Designing a minibinder for a Flavobacterium protein

A tryptophan stands out at this site, set in a helix beside a glutamate. It belongs to our target, a Flavobacterium protein containing a pyrroline-5-carboxylate reductase catalytic N-terminal domain. Every structure and binding effect here is computed rather than observed.

Here is the target: MSNKRTFAVLGVSETNSIFLAKQIAKTNSVLLFDHDAVVLNTVYSQILSEHPNANAEMMICPTNASWEADVIILSNPAATDVNLIEKIRNVATGKIVIFLENKKNTINFESTLEKLQLLVPFSKVIQSFESADNSNDSVLLKGNDKEALKTILTLFTSIGLKANII

And here is the 74-residue starting binder: MTEREKRRGVKFHADMFPFAIQRHQMTMGQIEALAEAGLAGSEKARALQELARELVEDIAEKAREHRDFIERVN

The two are predicted to dock like this:
């Protein structure tokens, strides 16, 4: 049984996506993308400085990163980038796509699970929220695919997050 | 082109055809679920049927692109 997966982290300019990229890279392969090359290089260098044996790669093409990945993680800015979503939609077929929500204020009216599923109709969508205690290690997971939720719950727990399904 | 880049190109094109088939299969599954729920005539079912027809054309396109890529790398 293999427990290693490849994760694409699209957008590494926010605390929650940077934290996940760093934690996941300890035990899994991570493909990093950001439109800002300075941000991308900074996060990549931080990962390798903190974990020299991490399997992380900088990607210039978000489609290739998403295609190679088993799980695709979208930062909040990436989730609102229509051109990015269009580029990855087809290569995300059958894959888990995690939408990272910013704290409480991004759970509002514009990011419902139903709306996110329309962006990637052939993917297994999961929303990941930071809990109200503002800890980087506490997350809430919401999604329609029960097996995908179990998979991500197990993963997030294995990297030290206190994850709960809602 | 590096050897790694060549392997990625081959694998990428080899994956696009199965992905197109998978999208069509998922769409047909949704149509069947709506029919079993008595909703075969619903607006959602009609939209999915149109999508399914478009996905057949996408399968054909991906199959041609896959064949063309294989011919180029030989």
């Amino acid at each position: 049984m293999s427990n290693k997966r490849t994760f694409a982290v699209l957008g590494v300019s926010e605390t929650n996506s940077i934290f996940l990229a760093k934690q996941i890279a300890k035990t899994n392969s991570v493909l990093l993308f950001d439109h800002d090359a300075v941000v991308l290089n900074t996060v990549y260098s931080q990962i390798l400085s903190e974990h020299p044996n991490a399997n992380a790669e900088m990607m210039i093409c978000p489609t290739n990163a998403s295609w190679e990945a088993d799980v695709i993680i979208l930062s909040n800015p990436a989730a609102t980038d229509v051109n990015l979503i269009e580029k990855i939609r087809n290569v995300a077929t059958g894959k888990i796509v995690i939408f990272l929500e910013n704290k409480k204020n991004t759970i509002n009216f514009e990011s419902t699970l139903e709306k996110l599923q329309l962006l990637v109709p052939f993917s297994k969508v999961i929303q990941s929220f930071e809990s109200a205690d503002n800890s980087n290690d506490s997350v809430l997971l919401k999604g329609n695919d029960k097996e995908a939720l179990k998979t991500i719950l197990t993963l997030f727990t294995s990297i030290g997050l206190k994850a709960n399904i809602i | 082109m590096t050897e790694r880049e060549k392997r990625r190109g081959v694998k990428f094109h080899a994956d696009m055809f199965p992905f197109a088939i998978q999208r069509h299969q998922m769409t047909m599954g949704q149509i069947e679920a709506l029919a079993e729920a008595g909703l075969a005539g619903s607006e959602k079912a009609r939209a999915l049927q149109e999508l399914a027809r478009e996905l057949v054309e996408d399968i054909a396109e991906k199959a041609r692109e896959h064949r063309d890529f294989i011919e180029r790398v030989n």

Along the binder's first helix, R4 pairs with target E57, and R8 with E57 and E68. Binder R8, K11, F12 and D15 surround the tryptophan, W67. Farther along, M16, F19, Q22, R23 and M26 cover the target's N90, V91, T93 and F122. Every edit is to the binder, and each mutant is compared with the template, our best design so far.

We begin with D15→Y, whose predicted association with the target is disfavored relative to the template. Aspartate hydrogen-bonds to target W67, while the mutant has no reliable pose. A small acceptor probably suits the indole better than a bulky ring does.

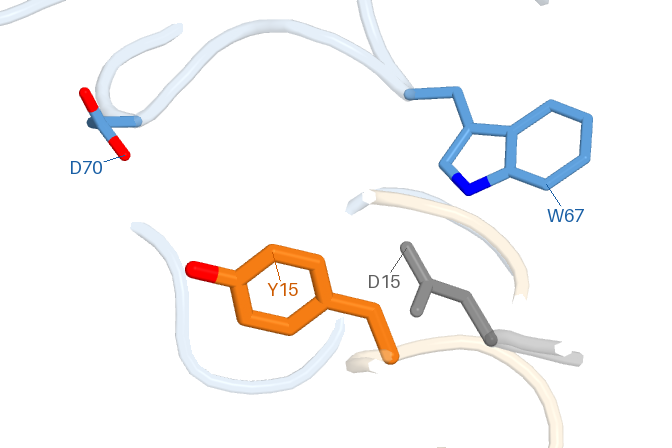
D15→Y near target W67 and D70, with the old side chain gray, the new one orange and target residues blue. Here and below, any dashes link polar atoms that lie close in one sampled model; a bond that most other predictions lack is treated as absent in the text.

Judged against the template, the mutant with R4→K, R8→M, F19→V and L51→V has a looser predicted hold. Methionine cannot keep R8's salt bridges, and valine offers target V91 and T93 less surface. Without a dependable pose, either is only a suspect.

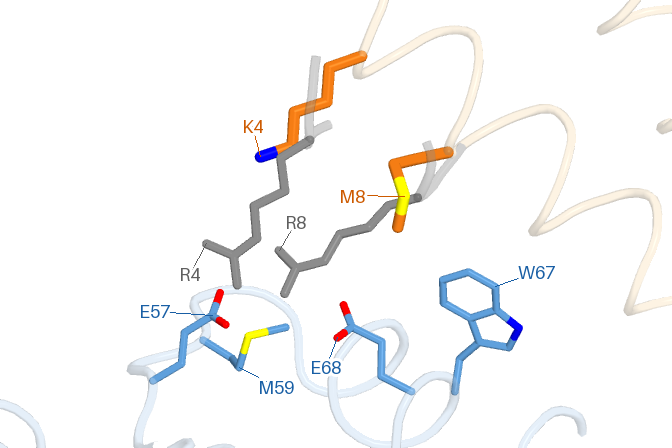
R8→M and R4→K near target E57, W67 and E68.

What happens to predicted binding with R4→K, R8→F, M16→V and F19→D is that it goes down. Placement is uncertain. Putting a carboxylate against the target's nonpolar V91 looks costly, though we cannot separate the edits.

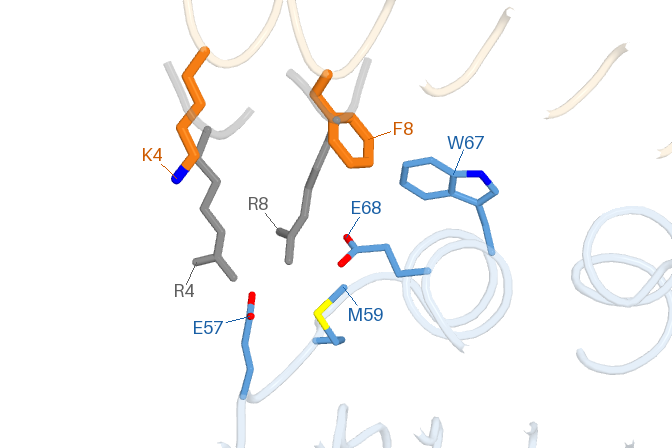
R8→F and R4→K, laid onto the earlier pose, near target E57, W67 and E68.

With R4→N, F12→K and R23→S, the modelled binder appears to bind less tightly. No clear pose emerges. Lysine removes a ring from beside target W67, and serine is probably too short for arginine's hydrogen bonds to target N90 and T93.

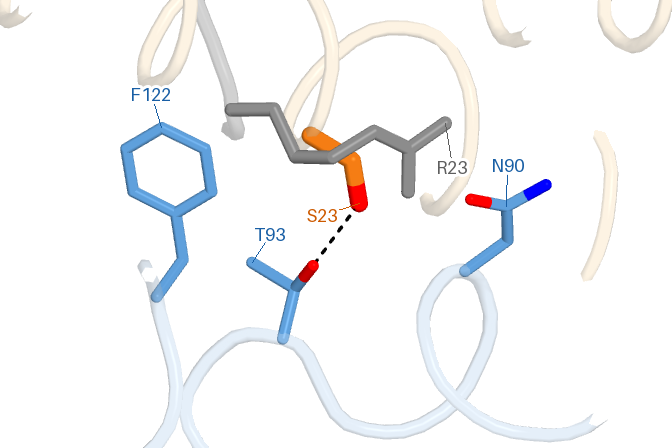
R23→S near target N90, T93 and F122.

The short version for F12→L, F19→Y, Q22→D and L51→R: worse binding is predicted. The original residues touch target W67, V91, T93 and, faintly, F122. Their replacements cannot be placed reliably, so the cause stays open.

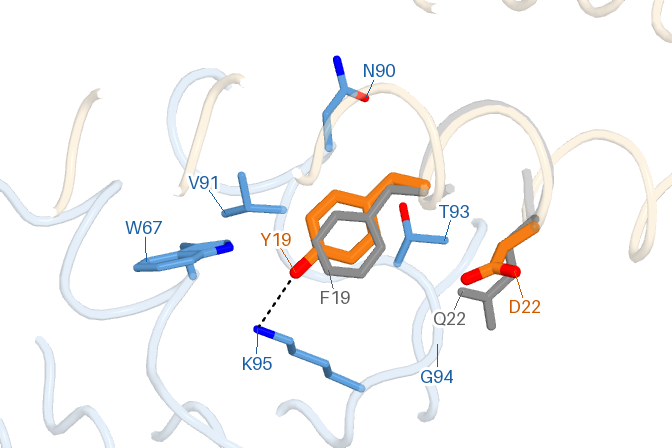
F19→Y and Q22→D near target V91, T93 and K95.

The prediction is that R4→Y, R8→W, K11→Y and F19→N together weaken binding. The pose is unresolved, but crowding rings around target W67, removing positive charges and making position 19 polar could each contribute.

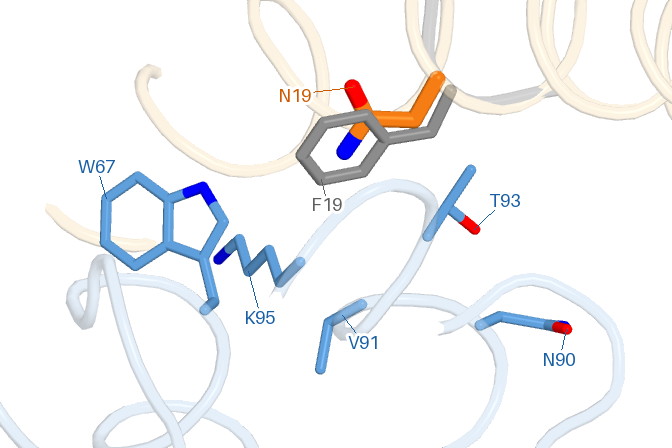
F19→N, laid onto the earlier pose, near target V91 and T93.

For the binder carrying F19→Y alone, predicted association is on par with the template. Tyrosine rests against target V91 and T93 as phenylalanine does, suggesting that the ring does the work. The edit is not kept.

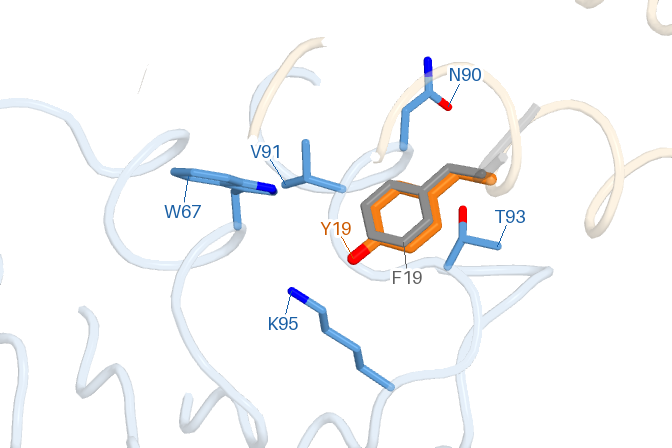
F19→Y near target V91, T93 and K95.

Judged against the template, the R4→K, R8→Y and F19→Y mutant's computed hold is neither firmer nor looser. K4 loses steady contact, Y8 lies against target N64, W67 and E68, and Y19 keeps its partners. The salt bridges thus seem dispensable, perhaps because ring packing compensates. Our template remains the starting design.

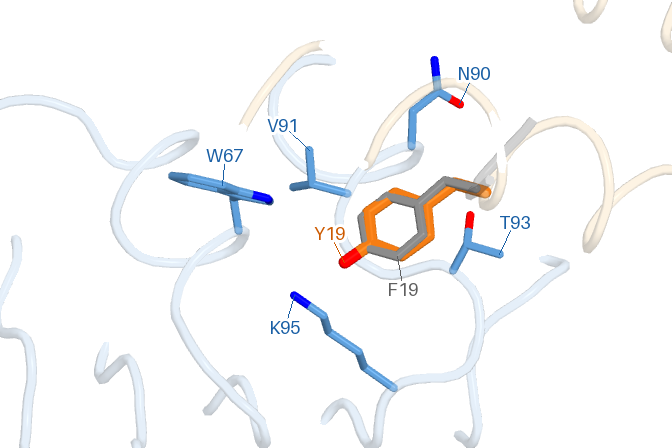
This mutant's F19→Y near target N90, V91 and T93.

What happens to predicted binding with M16→Q is that it stays about level. Methionine leans on target V91, whereas glutamine only grazes V91 and W67. Binder F19 now reaches W67, possibly offsetting the loss. We keep methionine.

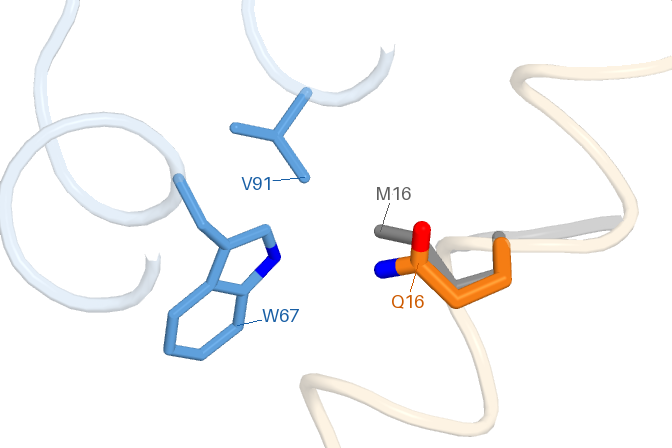
M16→Q near target W67 and V91.

With K11→S, P18→A and R23→Y, the modelled binder appears to bind more tightly, and becomes the template. S11 scarcely reaches target W67, and position 18 makes no steady contact either way. Y23 trades arginine's hydrogen bonds for packing against target R89, N90, P121 and F122. The pose shifts: binder F12 gains target N64, M16 gains W67 and F19 gains N90, while F19 and Q22 leave T93. This repacking may explain the gain, but no edit is isolated.

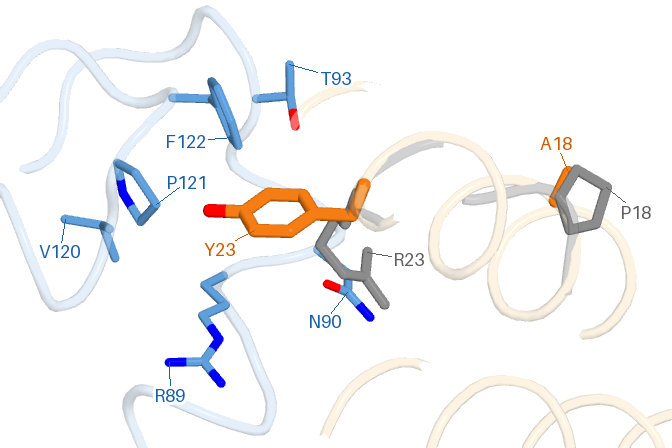
R23→Y and P18→A, with the old binder laid onto the new pose, near target R89, N90, P121 and F122.

The short version for L55→A: far worse predicted binding. This second-helix leucine only brushes target N90, so contacts hardly explain why the mutant lacks a clear pose. Perhaps leucine supports the binder's own fold.

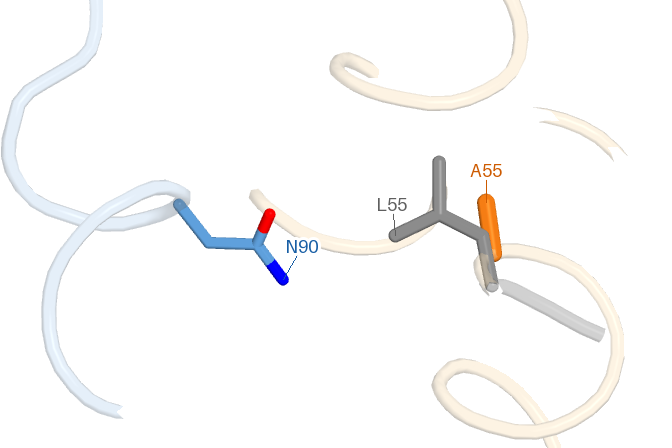
L55→A near target N90.

The prediction for S11→K is that it strengthens binding. The restored lysine lies against target W67, presumably because its long chain covers ring surface that serine barely reaches. We carry it forward, and infer that the earlier gain came despite the serine.

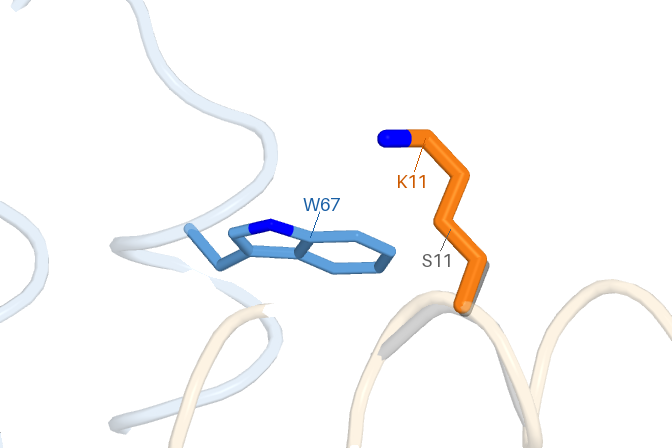
S11→K near target W67.

For the binder carrying F12→R, D15→V and L51→E, predicted association is strongly disfavored. In the template, F12 meets target T63, N64 and W67, D15 hydrogen-bonds to W67, and L51 meets P121. Charging two nonpolar positions while removing that acceptor may be why no convincing pose remains.

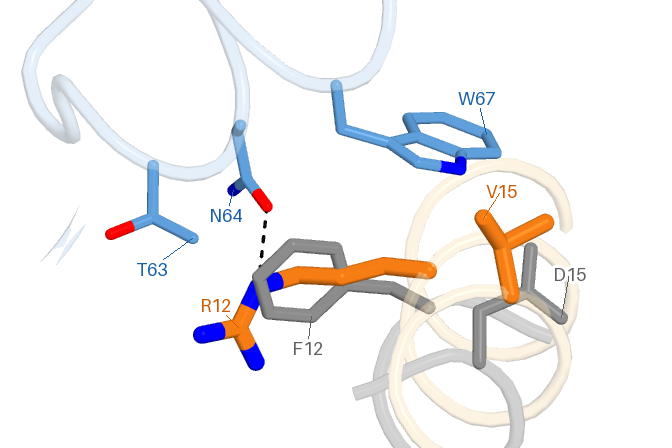
F12→R and D15→V near target T63, N64 and W67.

Judged against the template, the F19→T mutant's predicted hold is looser. Phenylalanine sits against target N90 and V91, which threonine only skims. Since tyrosine was tolerated earlier, this position seems to need a large ring.

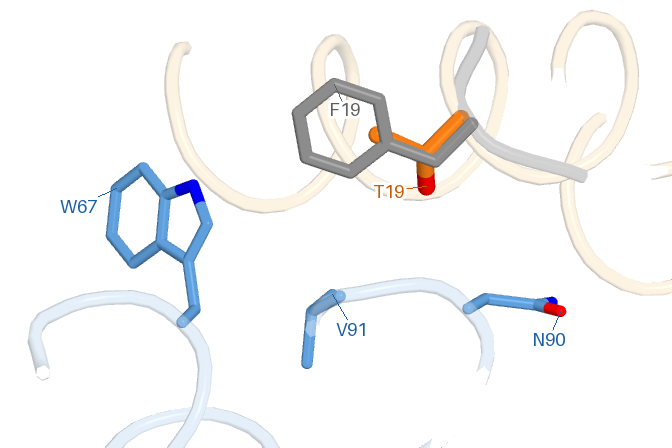
F19→T near target W67, N90 and V91.

What happens to predicted binding with M26→Y, Q30→L and E54→V is that it drops sharply. In the template, M26 contacts target T93 and F122, Q30 contacts F122, and E54 pairs with target R89, though close to the like-charged E86. The mutant's placement is uncertain; the lost salt bridge and crowding at F122 are both plausible causes.

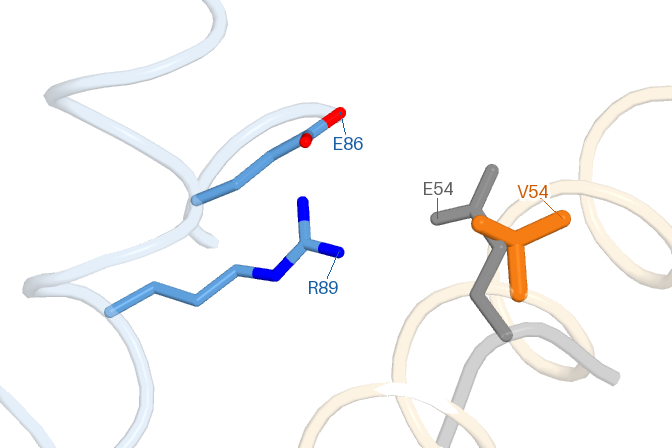
E54→V, laid onto the earlier pose, near target E86 and R89.

With Q22→E, Y23→R, Q30→E and N74→A, the modelled binder appears to bind far more tightly, and becomes the template. The pose shifts again. R23 gives up tyrosine's contacts with target R89 and P121 and recovers hydrogen bonds to T93 and the N90 backbone. Binder E22 and F19 now meet T93, while the extra contacts that F12, M16 and F19 gained in the earlier shift disappear. E30 leaves target F122, and position 74 still has no steady contact. Arginine's bonds may help, but the starting design has them too, so they are unlikely to be the whole explanation.

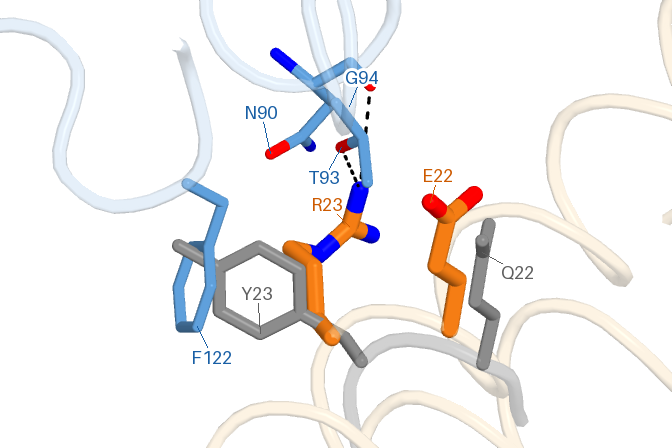
Y23→R and Q22→E, with the old binder laid onto the new pose, near target N90, T93 and F122.

The prediction is that F12→V greatly weakens binding. Phenylalanine lies against target W67, and with valine there is no trustworthy pose. Hydrophobicity alone seems insufficient: a short, branched side chain probably cannot replace the broad ring.

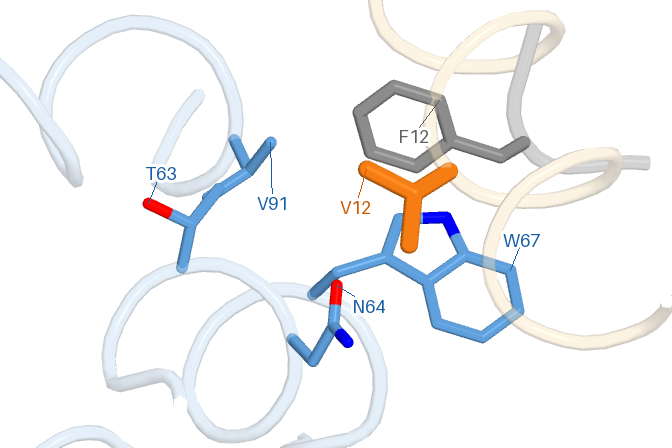
F12→V near target T63, N64, W67 and V91.

The best design therefore carries P18→A, Q22→E, Q30→E and N74→A, with K11 and R23 restored. It is predicted to bind far better than the start, with a confidently modelled interface.

Here is its sequence: MTEREKRRGVKFHADMFAFAIERHQMTMGEIEALAEAGLAGSEKARALQELARELVEDIAEKAREHRDFIERVA

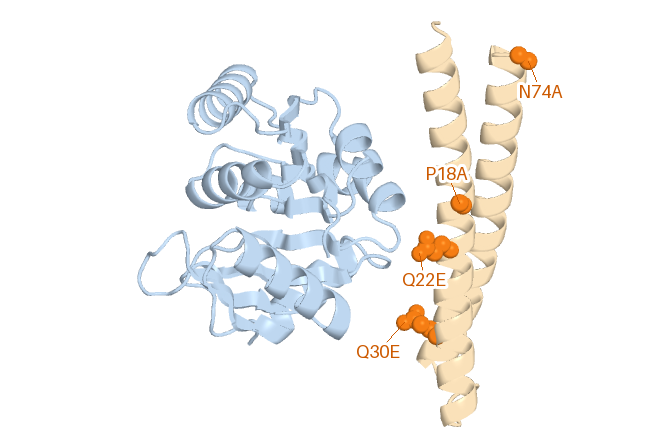
The final complex, with the target pale blue, the binder pale orange and side chains that differ from the start as orange spheres.

So what does this target want? Around its W67, the predictions favor a binder with phenylalanine at 12, a long lysine at 11 and a hydrogen-bonding aspartate at 15. Binder R8 adds packing and a salt bridge to target E68, though tyrosine is tolerated there in one combination. Across the target's V91, N90, T93 and F122, they favor an aromatic ring at 19 and, as a set, glutamate at 22, arginine at 23 and methionine at 26. They argue against shrinking positions 11, 12 or 19, putting a bulky ring at 15, or trimming L55, however little it seems to touch the target.